# Substitutions in a minibinder against a bacterial inorganic diphosphatase

The target is a bacterial inorganic diphosphatase, an enzyme that hydrolyzes pyrophosphate to phosphate. The binding site comprises a helix, a neighboring strand and nearby loops.

Target sequence: MSIDEDRDQLHRDGRCDVVVEIPRGSRNKYEASEDGEIWFDRRLGGPAGFPGDYGYVIGSDGEDGDALDALVLLEEATFPGVHMRCRVIGAFALQVGDIAETKLIVVPETDHHADHLQDLTDLPPAFLDELGAFFTAYRMLETVSVSVGERLDRAAALDVLVAGQG

Starting minibinder, 88 residues: MTILEKVRYLVALVISILYWLYGVDEPVPYEIEQDGDYISVEIEVGDFLILVRNTSPDEARAELYDDGELVVEATADDKNNIEAKRLR

Backbone model:
Amino acid sequence: MSIDEDRDQLHRDGRCDVVVEIPRGSRNKYEASEDGEIWFDRRLGGPAGFPGDYGYVIGSDGEDGDALDALVLLEEATFPGVHMRCRVIGAFALQVGDIAETKLIVVPETDHHADHLQDLTDLPPAFLDELGAFFTAYRMLETVSVSVGERLDRAAALDVLVAGQG
Amino acid sequence: MTILEKVRYLVALVISILYWLYGVDEPVPYEIEQDGDYISVEIEVGDFLILVRNTSPDEARAELYDDGELVVEATADDKNNIEAKRLR
């Protein structure tokens, strides 16, 4: 797997490398430090965990100056610190306070069981509603006002990924 | 989204907020009541009260009260925009 000078091309092709911070099903919140090490932050309340593996896109830069976040749809959780090459199928646009944030929705590119997922419209509408509610509640841990505007199809999500090349 | 889907969405959202911001650590059951054109949900958990209802044929509102004080409000508008705010 090339991790060097091909990253801009990777993102233009709708692919990205995600470092997992929080595994699917986890009720623990983990965070990567500036040097890339994963630290335990705290246990979150409630009976449900994360709806997928959650982390950041290597070599990306969002509107807030931090790496773009990604939710990886998969059947089996991985582990904090896992690097995973993914393909983008869409995104959620959020307004978090005064800052626009985009949450990429991705699948592992080598998981052939996910081959049928090419765009957000391939997911059940009820599941998309659940993801929107999840992002809103999760972001309200840190911010008093959150709104979810649009669900971005694959093409629009790629525009965000490419614009965020770091 | 239908008006019923908007109400369900706001309930799920406020329950998630109750879990994550206010530390409730067990499932919160609820029932949706319909009376003519009105759809509503009322949930009591300890000192918390969640109220969700349609405010028009295509808009809905949710409120979370902590011991009688409104602490979170959320809305789903006629264009399916979802907004949530903490009031403290």

All structures and effects described here are computed predictions, and none rests on a binding measurement.

In the starting model, binder helix 1 lies against target residues D129 to L141. The following binder loop meets target R27, R43, G46 and P47, while binder strand 6 pairs with the target backbone from V144 to V148. Each variant is compared with the baseline, the best design up to that point. All substitutions are in the binder.

## 1. D25K

D25K, in the loop after helix 1, is predicted to destabilize the complex. D25 forms salt bridges with target R27 and R43 and a hydrogen bond to the backbone of target G46, whereas the variant cannot be placed reliably. Lysine probably replaces attraction to the arginines with repulsion. D25 is retained.

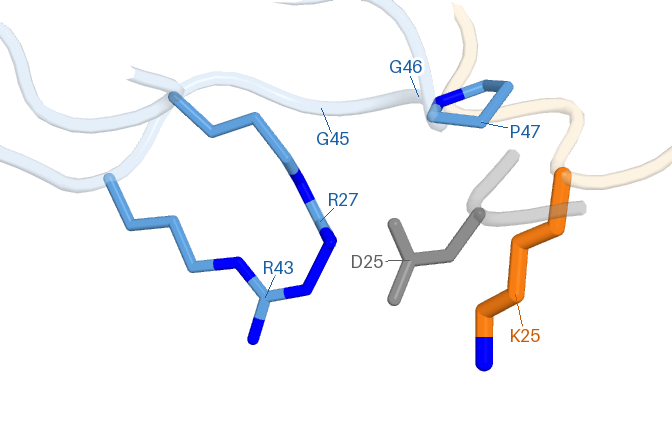
D25K near target R27, R43 and G46, with the old side chain in gray, the new one in orange and target residues in blue. Dashes in these pictures mark polar contacts in a single prediction; a bond that most other predictions lack is treated as absent in the text.

## 2. R86S

Predicted affinity is essentially unchanged by R86S in strand 6. Serine gives up arginine's packing against target M140 but keeps both the packing and the backbone hydrogen bond with target V144. The long side chain therefore appears dispensable, although the baseline keeps R86.

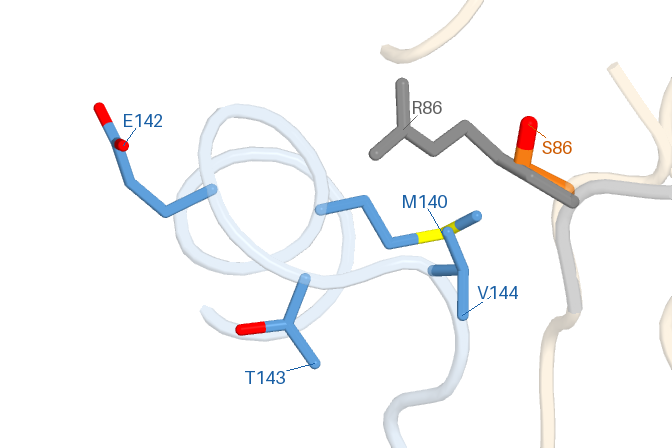
R86S beside target M140 and V144.

## 3. L13W

The calculation disfavors L13W in helix 1. Leucine rests against target A133, T136 and A137, and with tryptophan no dependable binding mode emerges. The indole ring may be too large for the space between the helices, and L13 stays.

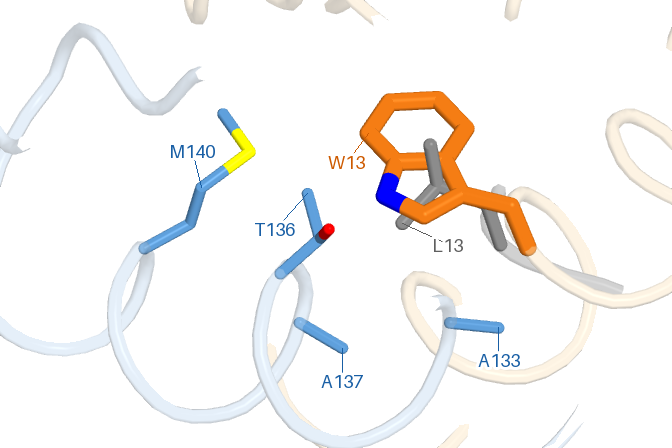
L13W with target A133, T136 and A137.

## 4. W20V

With W20V in helix 1, predicted affinity rises sharply. Tryptophan contacts target F134, A137, Y138 and L141, of which valine keeps A137 and L141. Elsewhere, binder S16 gains contact with target A133, and binder L13 loses target A137. A smaller nonpolar side chain may let the helices settle together more comfortably. This variant becomes the baseline.

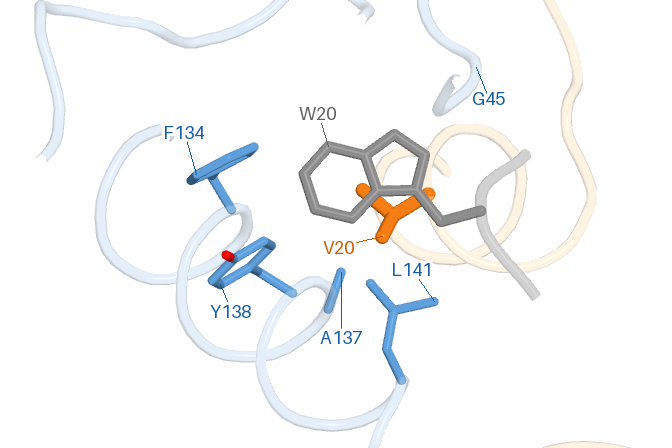
W20V with target F134, A137, Y138 and L141.

## 5. L13W

In the V20 background, L13W makes predicted binding much weaker. Leucine here touches target A133 and T136, while the variant's position on the target is uncertain. Removing bulk at position 20 apparently makes no room for it at position 13, so leucine remains.

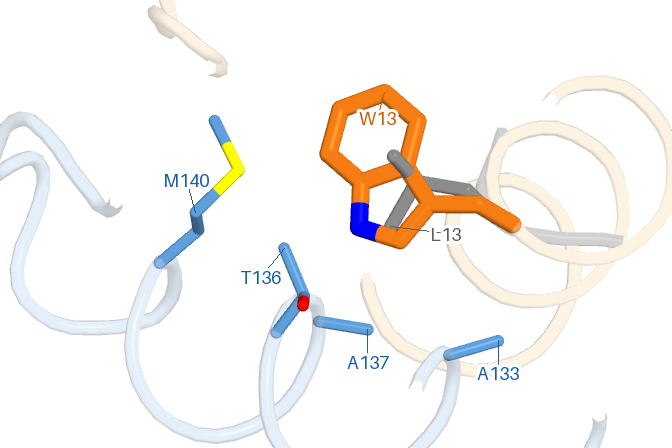
L13W in the V20 background, near target A133 and T136.

## 6. Y9F

Y9F in helix 1 is predicted to stabilize the complex. In the current baseline, tyrosine packs only against target D129. Phenylalanine also reaches target G132, A133 and V148, and binder I82 gains packing with V148. Removing the hydroxyl plausibly lets the ring enter a largely nonpolar spot between the target's helix and strand. F9 is carried forward.

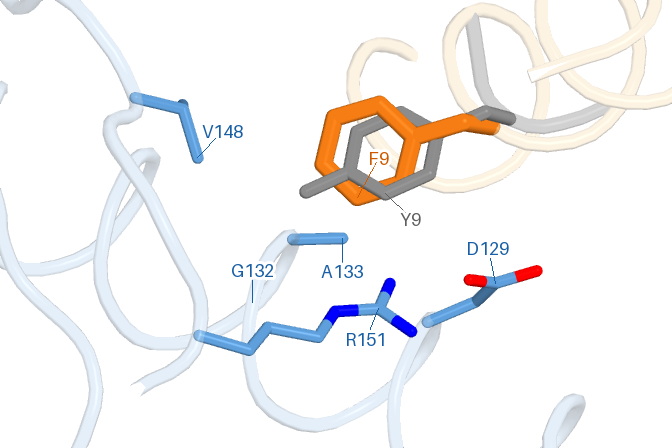
Y9F among target D129, G132, A133 and V148.

## 7. K85L

The calculation neither favors nor disfavors K85L in strand 6. Lysine only grazes target M140, V144 and S145. Leucine packs against the latter two, but binder R86 loses its packing with M140, so gain and loss may cancel. K85 is kept.

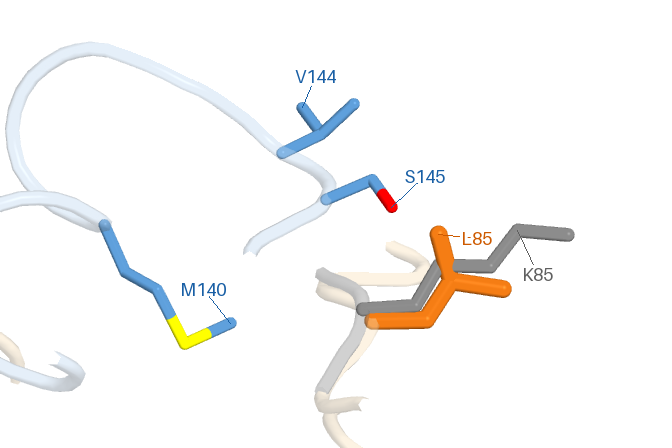
K85L near target M140, V144 and S145.

## 8. Q34E

Predicted binding is stronger with Q34E in strand 1. Neither glutamine nor glutamate makes a persistent contact with the target, so the contacts do not explain the gain. E34 joins V20 and F9 in the baseline.

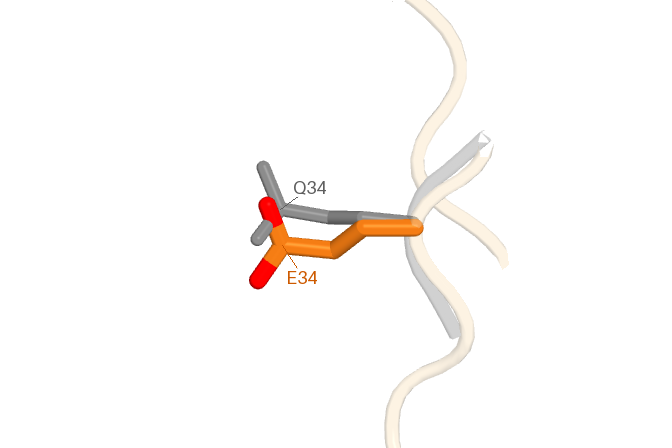
Q34E, with no target residue close enough to be drawn.

## 9. F9Y

The reversion F9Y is strongly disfavored by the calculation. Tyrosine keeps target D129 and G132 but loses A133 and V148, and binder I82 also loses its packing with V148. Together with variant 6, this suggests that a polar hydroxyl suits the spot poorly. F9 stays.

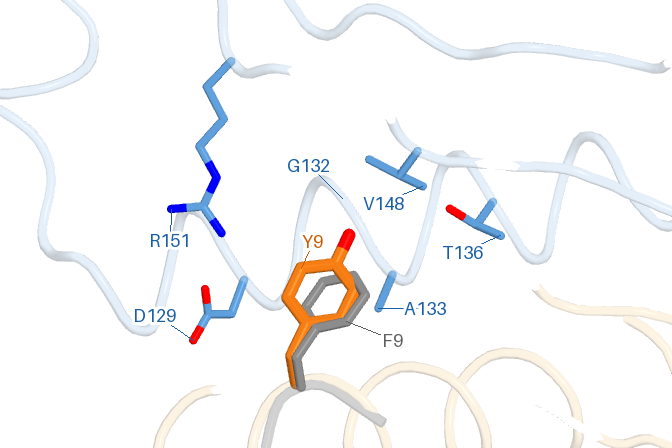
F9Y among target D129, G132, A133 and V148.

## 10. L13H

Predicted affinity falls steeply with L13H. Histidine keeps leucine's contacts with target A133 and T136, adds G132 and forms a hydrogen bond to T136. However, binder F9, one helical turn away, loses target G132, A133 and V148. The polar ring seems to disturb its neighbor's packing at a cost the new bond cannot repay. L13 is retained.

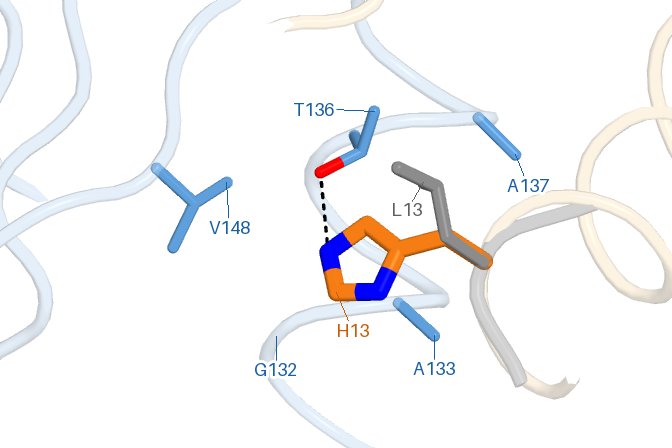
L13H beside target G132, A133 and T136.

## 11. E83D

E83D in strand 6 weakens predicted binding. Glutamate hydrogen-bonds to target S145 in the baseline, and the shorter aspartate bonds to target S147 instead. This exchange alone does not explain the result, though aspartate's low preference for strands may contribute. The baseline keeps E83.

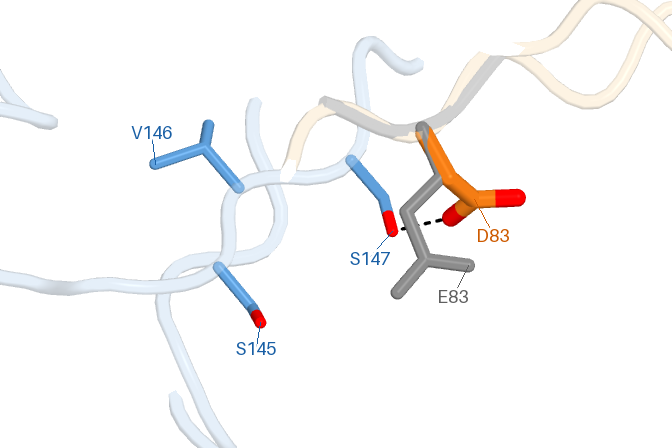
E83D opposite target S145, V146 and S147.

## 12. L21W

L21W in helix 1 is predicted to destabilize the complex greatly. Like leucine, tryptophan contacts target M140 and L141, and it adds a hydrogen bond to the backbone of target A137. Yet binder Y19 loses its backbone bond to target G45 and its packing with target G46, and binder V24 loses its backbone bond to G46. The added bulk may lever the binder away from this target loop. L21 remains.

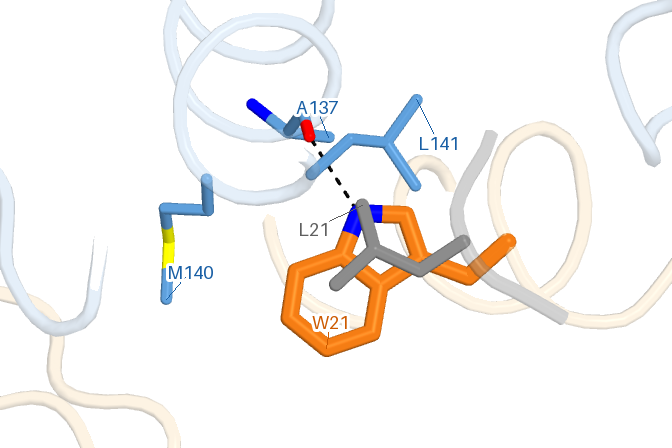
L21W with target A137, M140 and L141.

## 13. A84E

The calculation heavily disfavors A84E in strand 6. Alanine sits against target M140 and pairs its backbone with target V146, but the variant yields no trustworthy arrangement. A longer, charged side chain probably cannot fit this nonpolar space without disrupting strand pairing. A84 is kept.

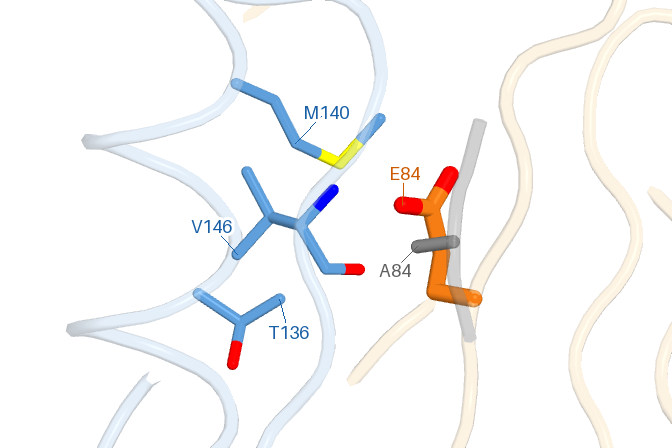
A84E near target T136, M140 and V146.

## 14. Y19Q

Predicted binding is far weaker with Y19Q in helix 1. Tyrosine lies against target G46 and P47 and makes a backbone hydrogen bond with target G45. With glutamine, the binding geometry is unresolved. A flat aromatic ring likely covers this glycine and proline surface better than a flexible amide, and Y19 stays.

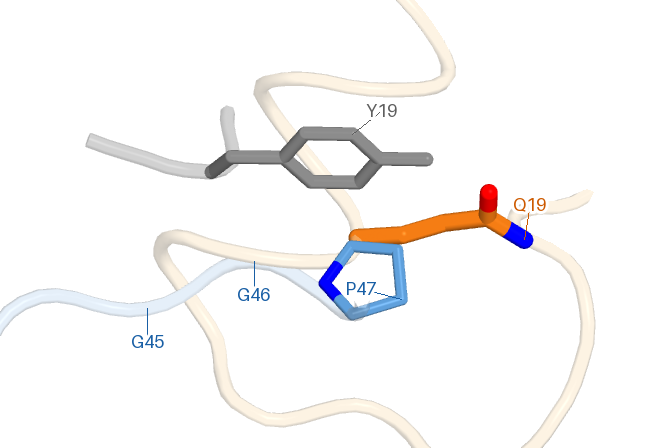
Y19Q near target G45, G46 and P47, with the variant superimposed on the baseline's pose.

## 15. P27I

P27I, in the loop after helix 1, leaves predicted affinity about level. Both residues contact target P47, suggesting that either nonpolar side chain can serve and that proline's rigidity is not required. The baseline retains P27.

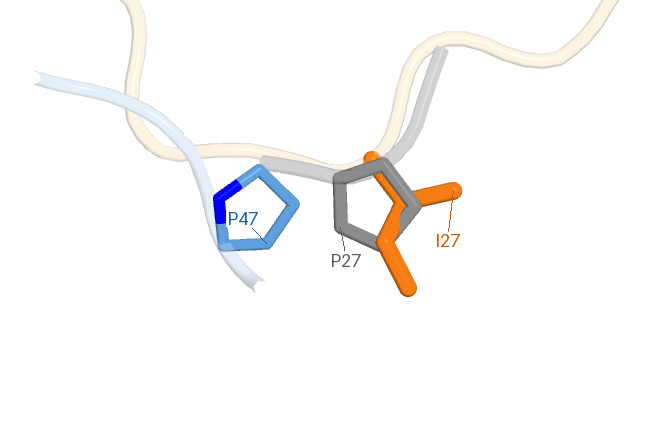
P27I beside target P47.

## 16. R86L

R86L has no appreciable effect on the predicted stability of the complex. Leucine preserves packing with target M140 and V144 and the backbone bond to V144, but lacks arginine's hydrogen bond to the M140 backbone. As with serine, backbone pairing seems to matter more than side-chain identity. R86 remains.

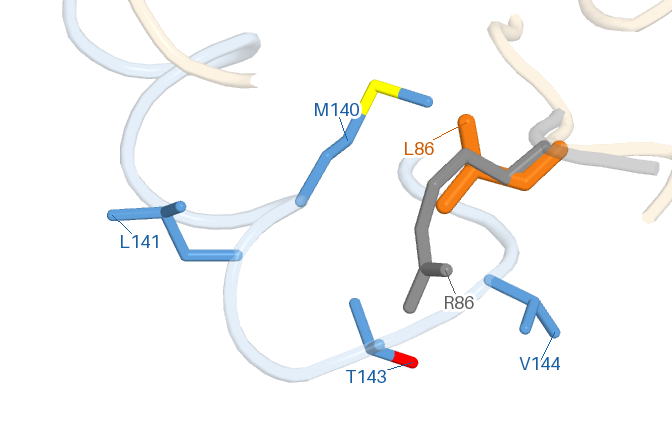
R86L beside target M140 and V144.

## 17. E83I

Predicted binding is about the same with E83I. Isoleucine loses the hydrogen bond to target S145 and only brushes S145, V146 and S147. That bond thus appears dispensable, and because isoleucine suits strands, the result fits a conformational explanation for E83D. E83 is kept.

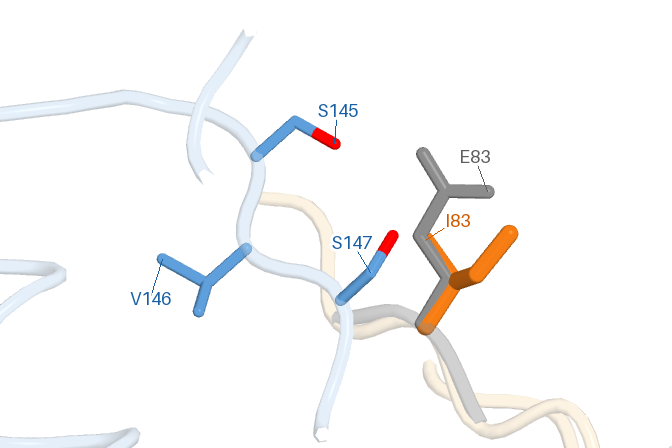
E83I opposite target S145, V146 and S147.

## The final design and what the predictions favor

The best design carries Y9F, W20V and Q34E, and its predicted binding is much stronger than that of the starting design. Its interface is modelled with confidence.

Final sequence: MTILEKVRFLVALVISILYVLYGVDEPVPYEIEEDGDYISVEIEVGDFLILVRNTSPDEARAELYDDGELVVEATADDKNNIEAKRLR

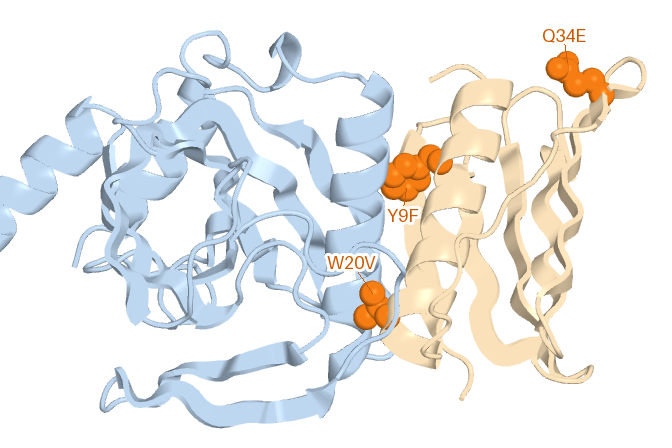
The final complex, with the target in pale blue, the binder in pale orange and the side chains changed by Y9F, W20V and Q34E as orange spheres.

Along the target helix, the predictions favor a closely fitted, mostly nonpolar binder face: phenylalanine rather than tyrosine at 9, leucine at 13 and 21, and compact valine at 20. Binder S16 and I17 complete this face but are untested. Tryptophan at 13, 20 or 21 and histidine at 13 are disfavored, even where they add contacts of their own.

At the target loops, the predictions favor aromatic binder Y19 against target G46 and P47, and acidic binder D25 facing target R27 and R43. Glutamine at 19 and a positive charge at 25 are best avoided, while position 27 accepts proline or isoleucine.

Along the target strand, the models favor backbone pairing through binder I82, A84 and R86, with small, nonpolar alanine rather than glutamate at 84. Binder positions 83, 85 and 86 are more permissive, although aspartate at 83 is disfavored. Away from the interface, glutamate at 34 is favored for reasons the contacts do not reveal.